# Changing an antibody Fv against a bacterial DUF4280 domain-containing protein

Target, DUF4280 domain-containing protein: MATYVVQGAKLKCTFGSQESTFQIPMDHKIYINNKPQGNMMDFKPMMNIMPFGLCSSLANPTVAAATAAASGVLQKMPCIPATVTPWFNVKMNVLLEMFPAMLDSSKTMCMWCGMISITNNGQ

Starting Fv, numbered sequentially along each chain: VH: QVQLVQSGAEVKKPGASVKVSCKGSGYTFTDEYLHWVRQAPGQRLEWIGEIDPEAGLIRYNQKFKGRVTLTVDISASTAYMELSSLRSEDTAVYYCARLPDFYDAFDIWGQGTLVTVSS VL: DVVMTQSPLSLPVTPGEPASISCRSSQSLLNIYGNNFLNWYLQKPGQSPQLLIYGASNRASGVPDRFSGSGSGTDFTLKISRVEAEDVGVYYCMQYGHTPPTFGQGTKVEIK

Computed backbone of the complex, before any changes:
């Protein structure tokens, strides 16, 4: 069963070294248990999606460059989330300020090929 | 074919509660959100809340804070709206309405249930 | 709450003639993908509301093509190209983009 997602949810990136948090600093004035509810447009790096510690993706130019400088030994580099697409797999018929509500099954992608998912809905 | 059939009219005294039922047929009940809307005499239509029958997720209009409870009985394909601490201004026709996945609109409405609150 | 304002509130018409109903919202109903979250309903005498137009301009299934919706953002219009006797009732616009969904006052269309 899918559930809605609120501020304080936990996120995971497939290339991240740690979980991060989901934030809604400019909320949609819709709340579940007094926490702002998220919609598909809450994918902005460093606003909604906080860093996942260190990035291990070789598609990340910084990781690739550091790894090359280390003779091919993988060098993880600080995560700066590079999300550029809205969350997908959303509840299409439940709108928060004209955009579908997120579900705990929603995903987005980092430009460096990391899949970003929700591990805790924040509720 | 798709229908929402509501329970019959109710007359209540102030302070009482009312529970209105809405039975869905002709579609998969758990696939679609159910909304509740009311219309007092001479007033606008007013949204009360919504329930996802599958997940049990509920949102309420804050105007009804603490007085409304939405529930479902999946095995009976029936949704319920209970409004407590009734006041004379709660006299209205109460509707259930379906919001299908492929529309952003209430495509099927129940026939309405008149609730009269009088002393 | 988003306030929906309809004009006129009463619209007597002669059968066969056109009718036009205006709806204005206090906030934009247009998102960045070009969707307008505005619907039109007709409530015929003694009946529950029925959907006419969704997304400002799309006719619902089974709705005659004499009904059309237009407009964007904050200003919307429902037109009936040739009013028929069965078109009498109260017409409502409704926004669904902002929570709570809200309705206009209604426009009573009646034969004069």
């Amino acid at each position: 069963m899918a559930t809605y997602v609120v501020q304080g949810a936990k996120l995971k990136c497939t290339f991240g070294s740690q979980e991060s948090t989901f934030q809604i600093p400019m909320d949609h004035k819709i709340y579940i248990n007094n926490k702002p509810q998220g919609n598909m447009m809450d994918f902005k790096p460093m606003m909604n999606i906080m860093p996942f510690g260190l990035c291990s993706s070789l598609a990340n130019p910084t990781v690739a460059a550091a790894t090359a400088a280390a003779s091919g030994v993988l060098q993880k580099m600080p995560c700066i989330p590079a999300t550029v697409t809205p969350w997908f797999n959303v509840k299409m018929n439940v709108l928060l300020e004209m955009f579908p509500a997120m579900l705990d099954s929603s995903k987005t992608m980092c430009m460096w090929c990391g899949m970003i998912s929700i591990t805790n809905n924040g509720q | 074919q798709v229908q929402l059939v509501q329970s019959g009219a109710e007359v209540k005294k102030p302070g009482a509660s009312v529970k209105v039922s809405c039975k869905g047929s002709g579609y998969t009940f758990t696939d679609e959100y159910l909304h509740w809307v009311r219309q007092a005499p001479g007033q606008r239509l007013e949204w009360i809340g919504e329930i996802d029958p599958e997940a049990g997720l509920i949102r309420y209009n804050q105007k009804f804070k603490g007085r409304v409870t939405l529930t479902v009985d999946i095995s009976a394909s029936t949704a319920y709206m209970e409004l407590s601490s009734l006041r004379s201004e709660d006299t209205a026709v109460y509707y259930c309405a379906r919001l299908p996945d492929f529309y952003d609109a209430f495509d099927i409405w129940g026939q309405g249930t008149l609730v009269t609150v009088s002393s | 709450d988003v306030v929906m304002t309809q004009s006129p509130l009463s619209l007597p018409v002669t059968p066969g003639e056109p009718a036009s109903i205006s709806c204005r919202s206090s906030q934009s109903l247009l998102n960045i993908y070009g969707n307008n979250f505005l619907n039109w309903y007709l409530q015929k005498p003694g009946q529950s509301p029925q959907l006419l137009i969704y997304g400002a301009s799309n006719r619902a299934s089974g709705v005659p093509d004499r009904f059309s919706g237009s407009g964007s953002g904050t200003d919307f219009t429902l037109k009936i190209s040739r009013v028929e006797a069965e078109d009498v009732g109260v017409y409502y616009c409704m926004q669904y983009g902002h929570t709570p969904p809200t309705f206009g006052q209604g426009t009573k269309v009646e034969i004069k």

All structures and binding outcomes here are computational predictions, and none has been measured.

## H:A55D/L:F37I

The first mutant changes H:A55 in CDR-H2 and L:F37 in CDR-L1 (H: and L: mark the heavy and light chains, and target residues have no prefix). Neither has assignable contacts, because the starting Fv cannot be docked reliably.

The pair is predicted to improve binding and becomes the running best. H:D55 forms a salt bridge with K91, and L:I37 rests against M98. Either contact could help anchor the Fv.

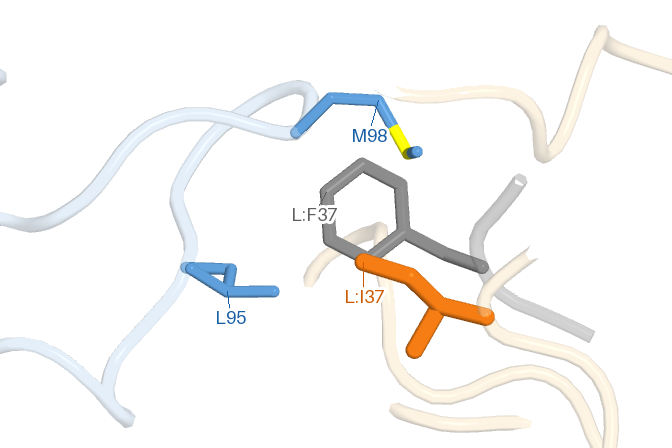
L:F37I, with the old side chain in gray, the new one in orange, and target residues L95 and M98 in blue. Dashes in these pictures mark polar contacts in a single prediction; the description keeps to bonds found in a majority of the models.

## H:D55L/L:L29I

Leucine replaces the aspartate paired with K91, and isoleucine replaces L:L29, which grazes M98. This mutant ranks far worse and has no dependable pose. Losing the salt bridge is the likelier cause, though the changes are not tested separately.

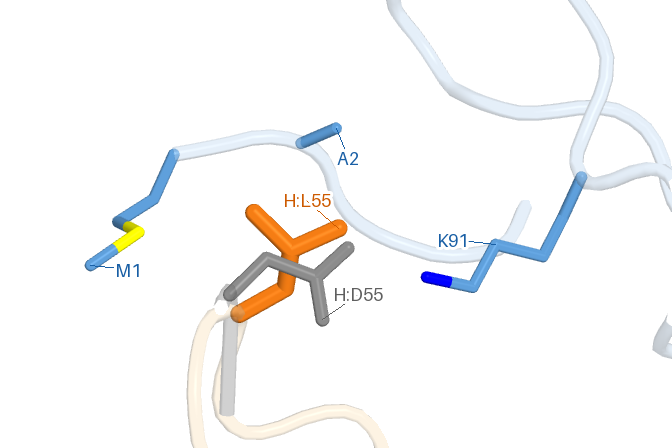
H:D55L with target residues M1, A2 and K91.

## H:Y33L/H:R59G

H:Y33 in CDR-H1 lies against K91, N93 and V94. H:R59 in CDR-H2 contacts V94 and hydrogen-bonds to the L95 backbone.

Shrinking both is predicted to be helpful, and both changes are kept. H:L33 retains only the N93 contact, and H:G59 has no stable partner. H:E50 now meets V94, while H:D104 loses its hydrogen bond to N93. The contacts do not readily explain the gain, but less bulk may let the heavy chain settle better against the V94–L96 strand.

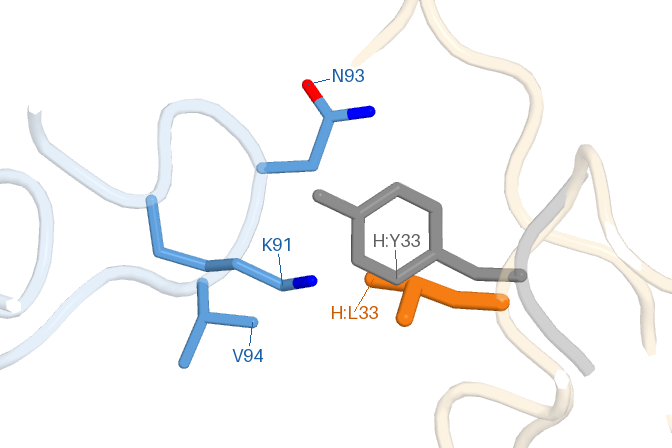
H:Y33L with target residues K91, N93 and V94.

## H:L57M/H:D101Y

H:L57 in CDR-H2 sits against T3, Y4 and K91, while H:D101 in CDR-H3 only brushes N93. The mutant underperforms badly in silico.

H:M57 keeps those neighbours and adds L103, H:Y101 still brushes N93, and L:T99 gains a hydrogen bond to the E97 backbone. Nothing here accounts for the drop, and extra contacts need not mean a better design.

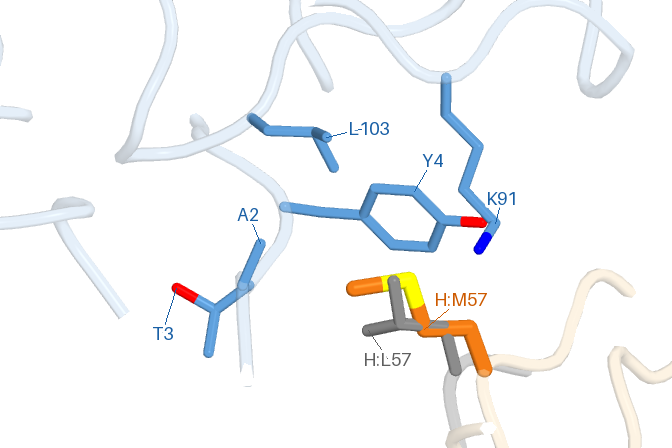
H:L57M among target residues T3, Y4, K91 and L103.

## H:P100D/H:D101Q

These adjacent CDR-H3 residues both make glancing contact with N93. Changing them is predicted to be harmless but no advance, so the running best stands.

H:D100 has no steady partner. The H:Q101 backbone and H:D104 gain hydrogen bonds to N93, while H:L33 loses its contact there, so gains and losses may cancel.

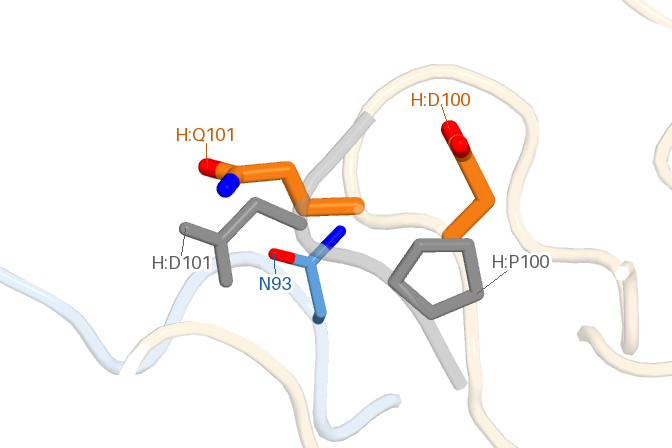
H:P100D/H:D101Q with target residue N93.

## H:I58A/H:D104R

H:I58 in CDR-H2 just reaches Y4, and H:D104 in CDR-H3 lightly touches N93 and L95. The mutant ranks far better and becomes the running best.

H:R104 lies along L95 and hydrogen-bonds to the backbones of L95 and E97, while H:A58 only skims Y4 and I32. The pose shifts: H:L33 moves from N93 to V94, framework H:W47 meets I30, and H:D52 hydrogen-bonds to N93. H:E50 leaves V94, and H:L99 leaves N93.

Arginine plausibly suits this strand because its long stem can cover leucine while its tip donates hydrogen bonds to backbone carbonyls. H:I58A may also contribute.

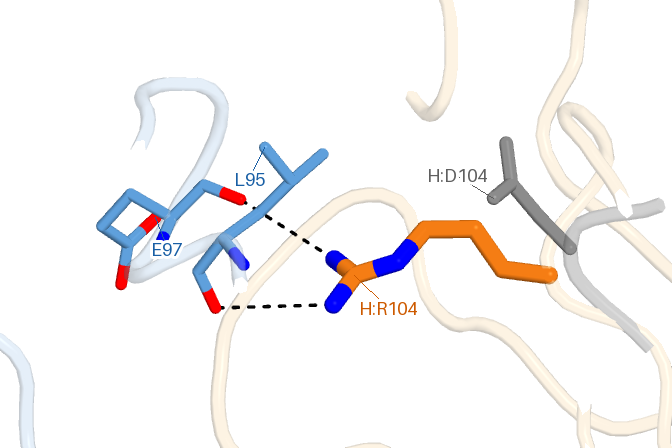
H:D104R with target residues L95 and E97, the old binder superposed on the new pose.

## H:G59R/L:H98N

Arginine returns at H:G59, now loosely bordered by I30, Y31, I32 and Q37. Asparagine replaces L:H98 in CDR-L3, which hydrogen-bonds to E97.

The pair is predicted to impair binding severely, and no reliable pose emerges. Arginine fitted the earlier arrangement but may lack room in the shifted one, and asparagine may not reach E97.

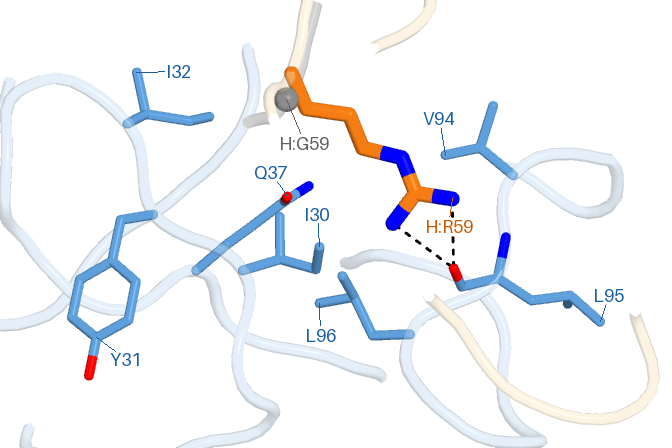
H:G59R with target residues including I30, Y31, I32 and Q37.

## L:G97L/L:H98Q

Leucine replaces L:G97, which skirts E97 and M98, and glutamine replaces the histidine bonded to E97. This mutant ranks far worse and cannot be placed with confidence. Leucine may crowd or distort CDR-L3, or glutamine may miss the geometry of the histidine's bond.

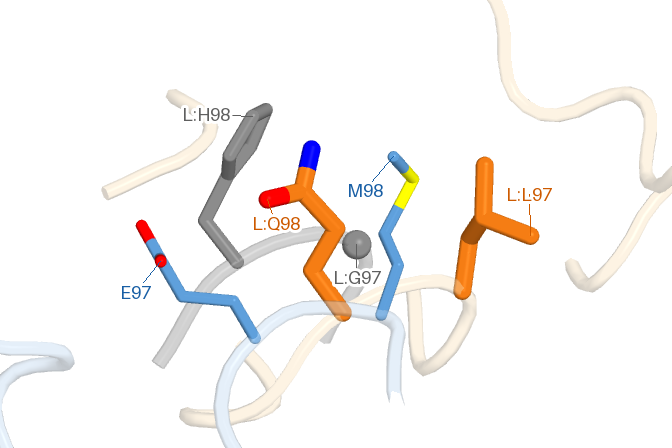
L:G97L/L:H98Q with target residues E97 and M98.

## H:D55R/L:T99S

H:D55 pairs with K91. L:T99 in CDR-L3 nestles among I30, L96 and E97, hydrogen-bonding to the H28 backbone and to both the backbone and side chain of E97.

The mutant is predicted to be very harmful, and its pose is uncertain. Arginine would put a positive charge beside K91, a plausible source of repulsion, while serine removes a methyl group available for packing.

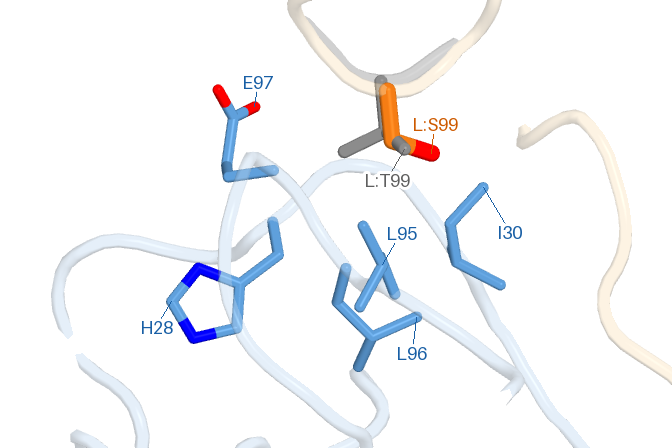
L:T99S with target residues H28, I30, L96 and E97, the mutant superposed on the earlier pose.

## H:D101E/L:T99S

The same change to the well-connected L:T99 now accompanies a longer acid at H:D101, which has no stable target contact. The mutant ranks about level with the running best and is not kept.

L:S99 still contacts I30 and E97 and bonds to the E97 backbone, although threonine's other contacts go, as does the bond from H:R104 to E97. Serine appears tolerable, which points to H:D55R as the previous mutant's main problem.

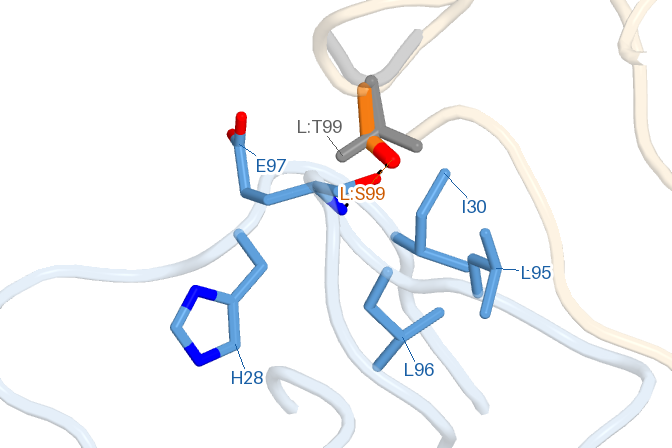
L:T99S with target residues H28, I30, L96 and E97.

## H:L33E/L:G97L

H:L33 rests on V94, and L:G97 lies at the edge of E97 and M98. The mutant falls far behind in silico, with no trustworthy pose. A carboxylate against valine is probably costly, but both mutants carrying L:G97L fare poorly, so either change could be responsible.

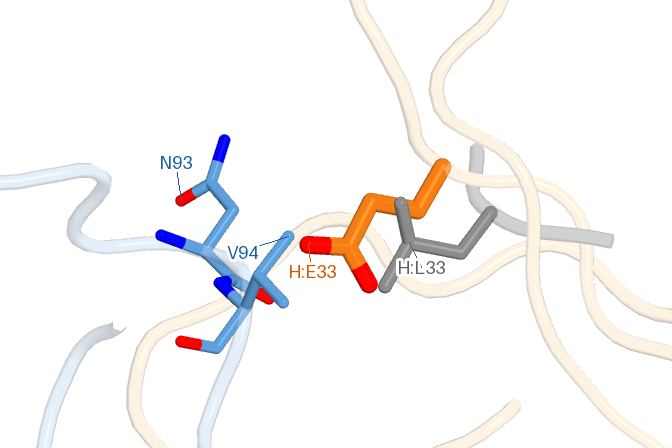
H:L33E with target residues N93 and V94.

## H:D55Y/H:R104L

These changes replace the aspartate bridging to K91 and the arginine holding the L95 and E97 backbones. Predicted binding is greatly impaired.

H:Y55 contacts A2 instead, and H:L104 lies against N93, which H:L33, H:L99 and H:D101 also engage. H:D52 loses its K91 packing and N93 hydrogen bond, and H:Y60 loses its backbone pairing with Y31. Removing both charged anchors seems to weaken the wider interface.

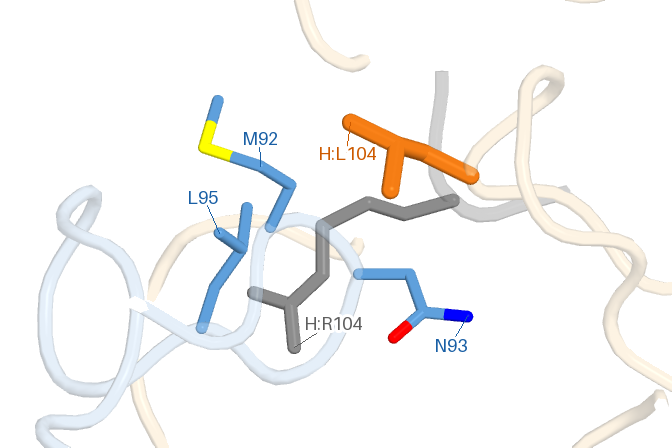
H:R104L with target residues M92, N93 and L95, the old binder superposed on the new pose.

## H:R104P/L:H98Q

Both old residues hydrogen-bond to E97, and H:R104 also holds L95. The mutant ranks far worse and yields no convincing pose. Proline cannot donate arginine's hydrogen bonds and may bend CDR-H3, though glutamine could share the blame.

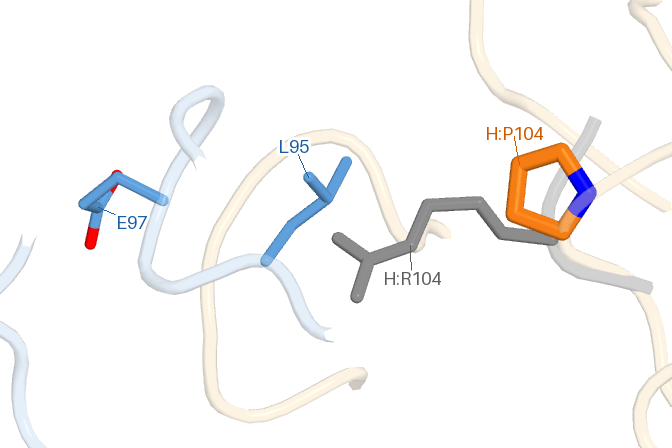
H:R104P with target residues L95 and E97, the mutant superposed on the earlier pose.

## L:L30M/L:H98I

L:L30 in CDR-L1 grazes M98, while L:H98 bonds to E97. Replacing them is predicted to be strongly harmful.

L:M30 has no steady contact, and L:I98 leans on E97 and M98 without the hydrogen bond. New backbone bonds link H:Q62 to K29 and L:T99 to L95 and E97, but the bonds from H:D52 to N93, H:R104 to E97 and L:T99 to H28 disappear. Nonpolar packing is probably a poor substitute for a polar partner beside glutamate.

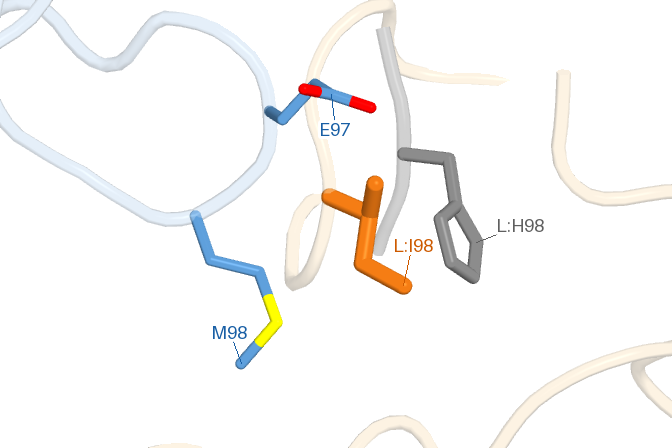
L:H98I with target residues E97 and M98.

## H:L33T/H:L57W

H:L33 covers V94, and H:L57 sits against T3 and Y4. The mutant underperforms by a wide margin in silico and cannot be docked reliably. Threonine may be too short and polar for V94, or tryptophan too bulky for its site.

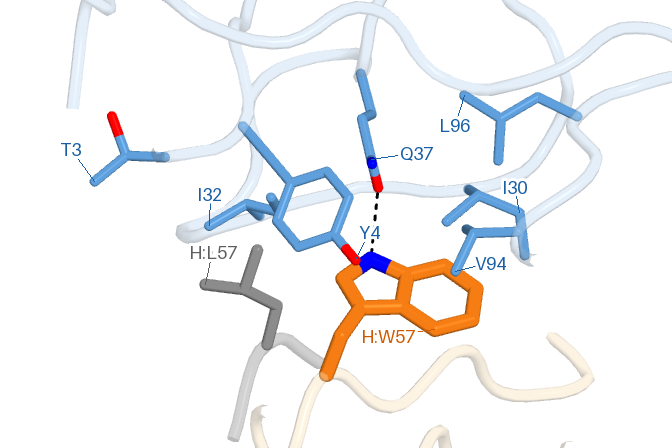
H:L57W with target residues including T3, Y4, I32 and V94.

## The final design and what the target favors

The overall best is the H:I58A/H:D104R mutant, which also carries H:A55D/L:F37I and H:Y33L/H:R59G. It ranks far better than the start and has a confidently predicted interface.

Final Fv: VH: QVQLVQSGAEVKKPGASVKVSCKGSGYTFTDELLHWVRQAPGQRLEWIGEIDPEDGLAGYNQKFKGRVTLTVDISASTAYMELSSLRSEDTAVYYCARLPDFYRAFDIWGQGTLVTVSS VL: DVVMTQSPLSLPVTPGEPASISCRSSQSLLNIYGNNILNWYLQKPGQSPQLLIYGASNRASGVPDRFSGSGSGTDFTLKISRVEAEDVGVYYCMQYGHTPPTFGQGTKVEIK

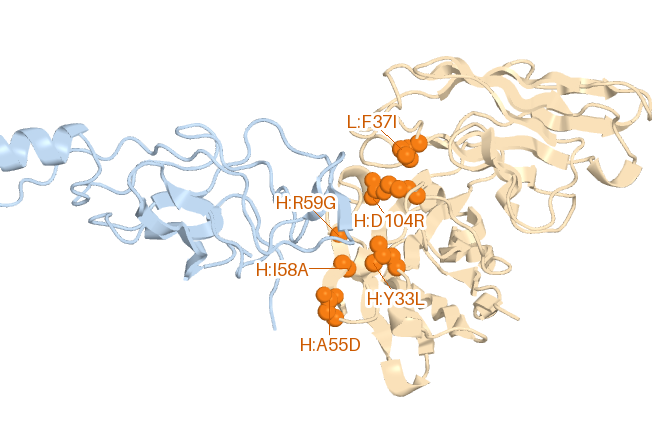
The final complex, with the target in pale blue, the binder in pale orange and side chains that differ from the start as orange spheres.

The predictions favor acidic side chains at H:52 and H:55 facing K91, arginine at H:104 to reach the L95 and E97 backbones, and histidine at L:98 to partner E97. A small hydroxyl side chain suits L:99, with threonine making more contacts than serine. Medium-sized nonpolar residues fill in, with H:L33 on V94 and H:L57 on T3 and Y4.

The modelled interface also uses the framework: H:W47 meets I30, H:Y60 and H:Q62 hold Y31, and the H:G66 backbone bonds to N34. From the light-chain loops, L:N31 contacts M98 and L:P100 contacts K29.

The predictions disfavor losing the charge at H:55 or H:104, replacing L:H98, or adding bulk at H:G59 or L:G97. They also disfavor glutamate or threonine at H:33, and methionine or tryptophan at H:57. Because every mutant carries a pair of changes, these single-position preferences remain inferences.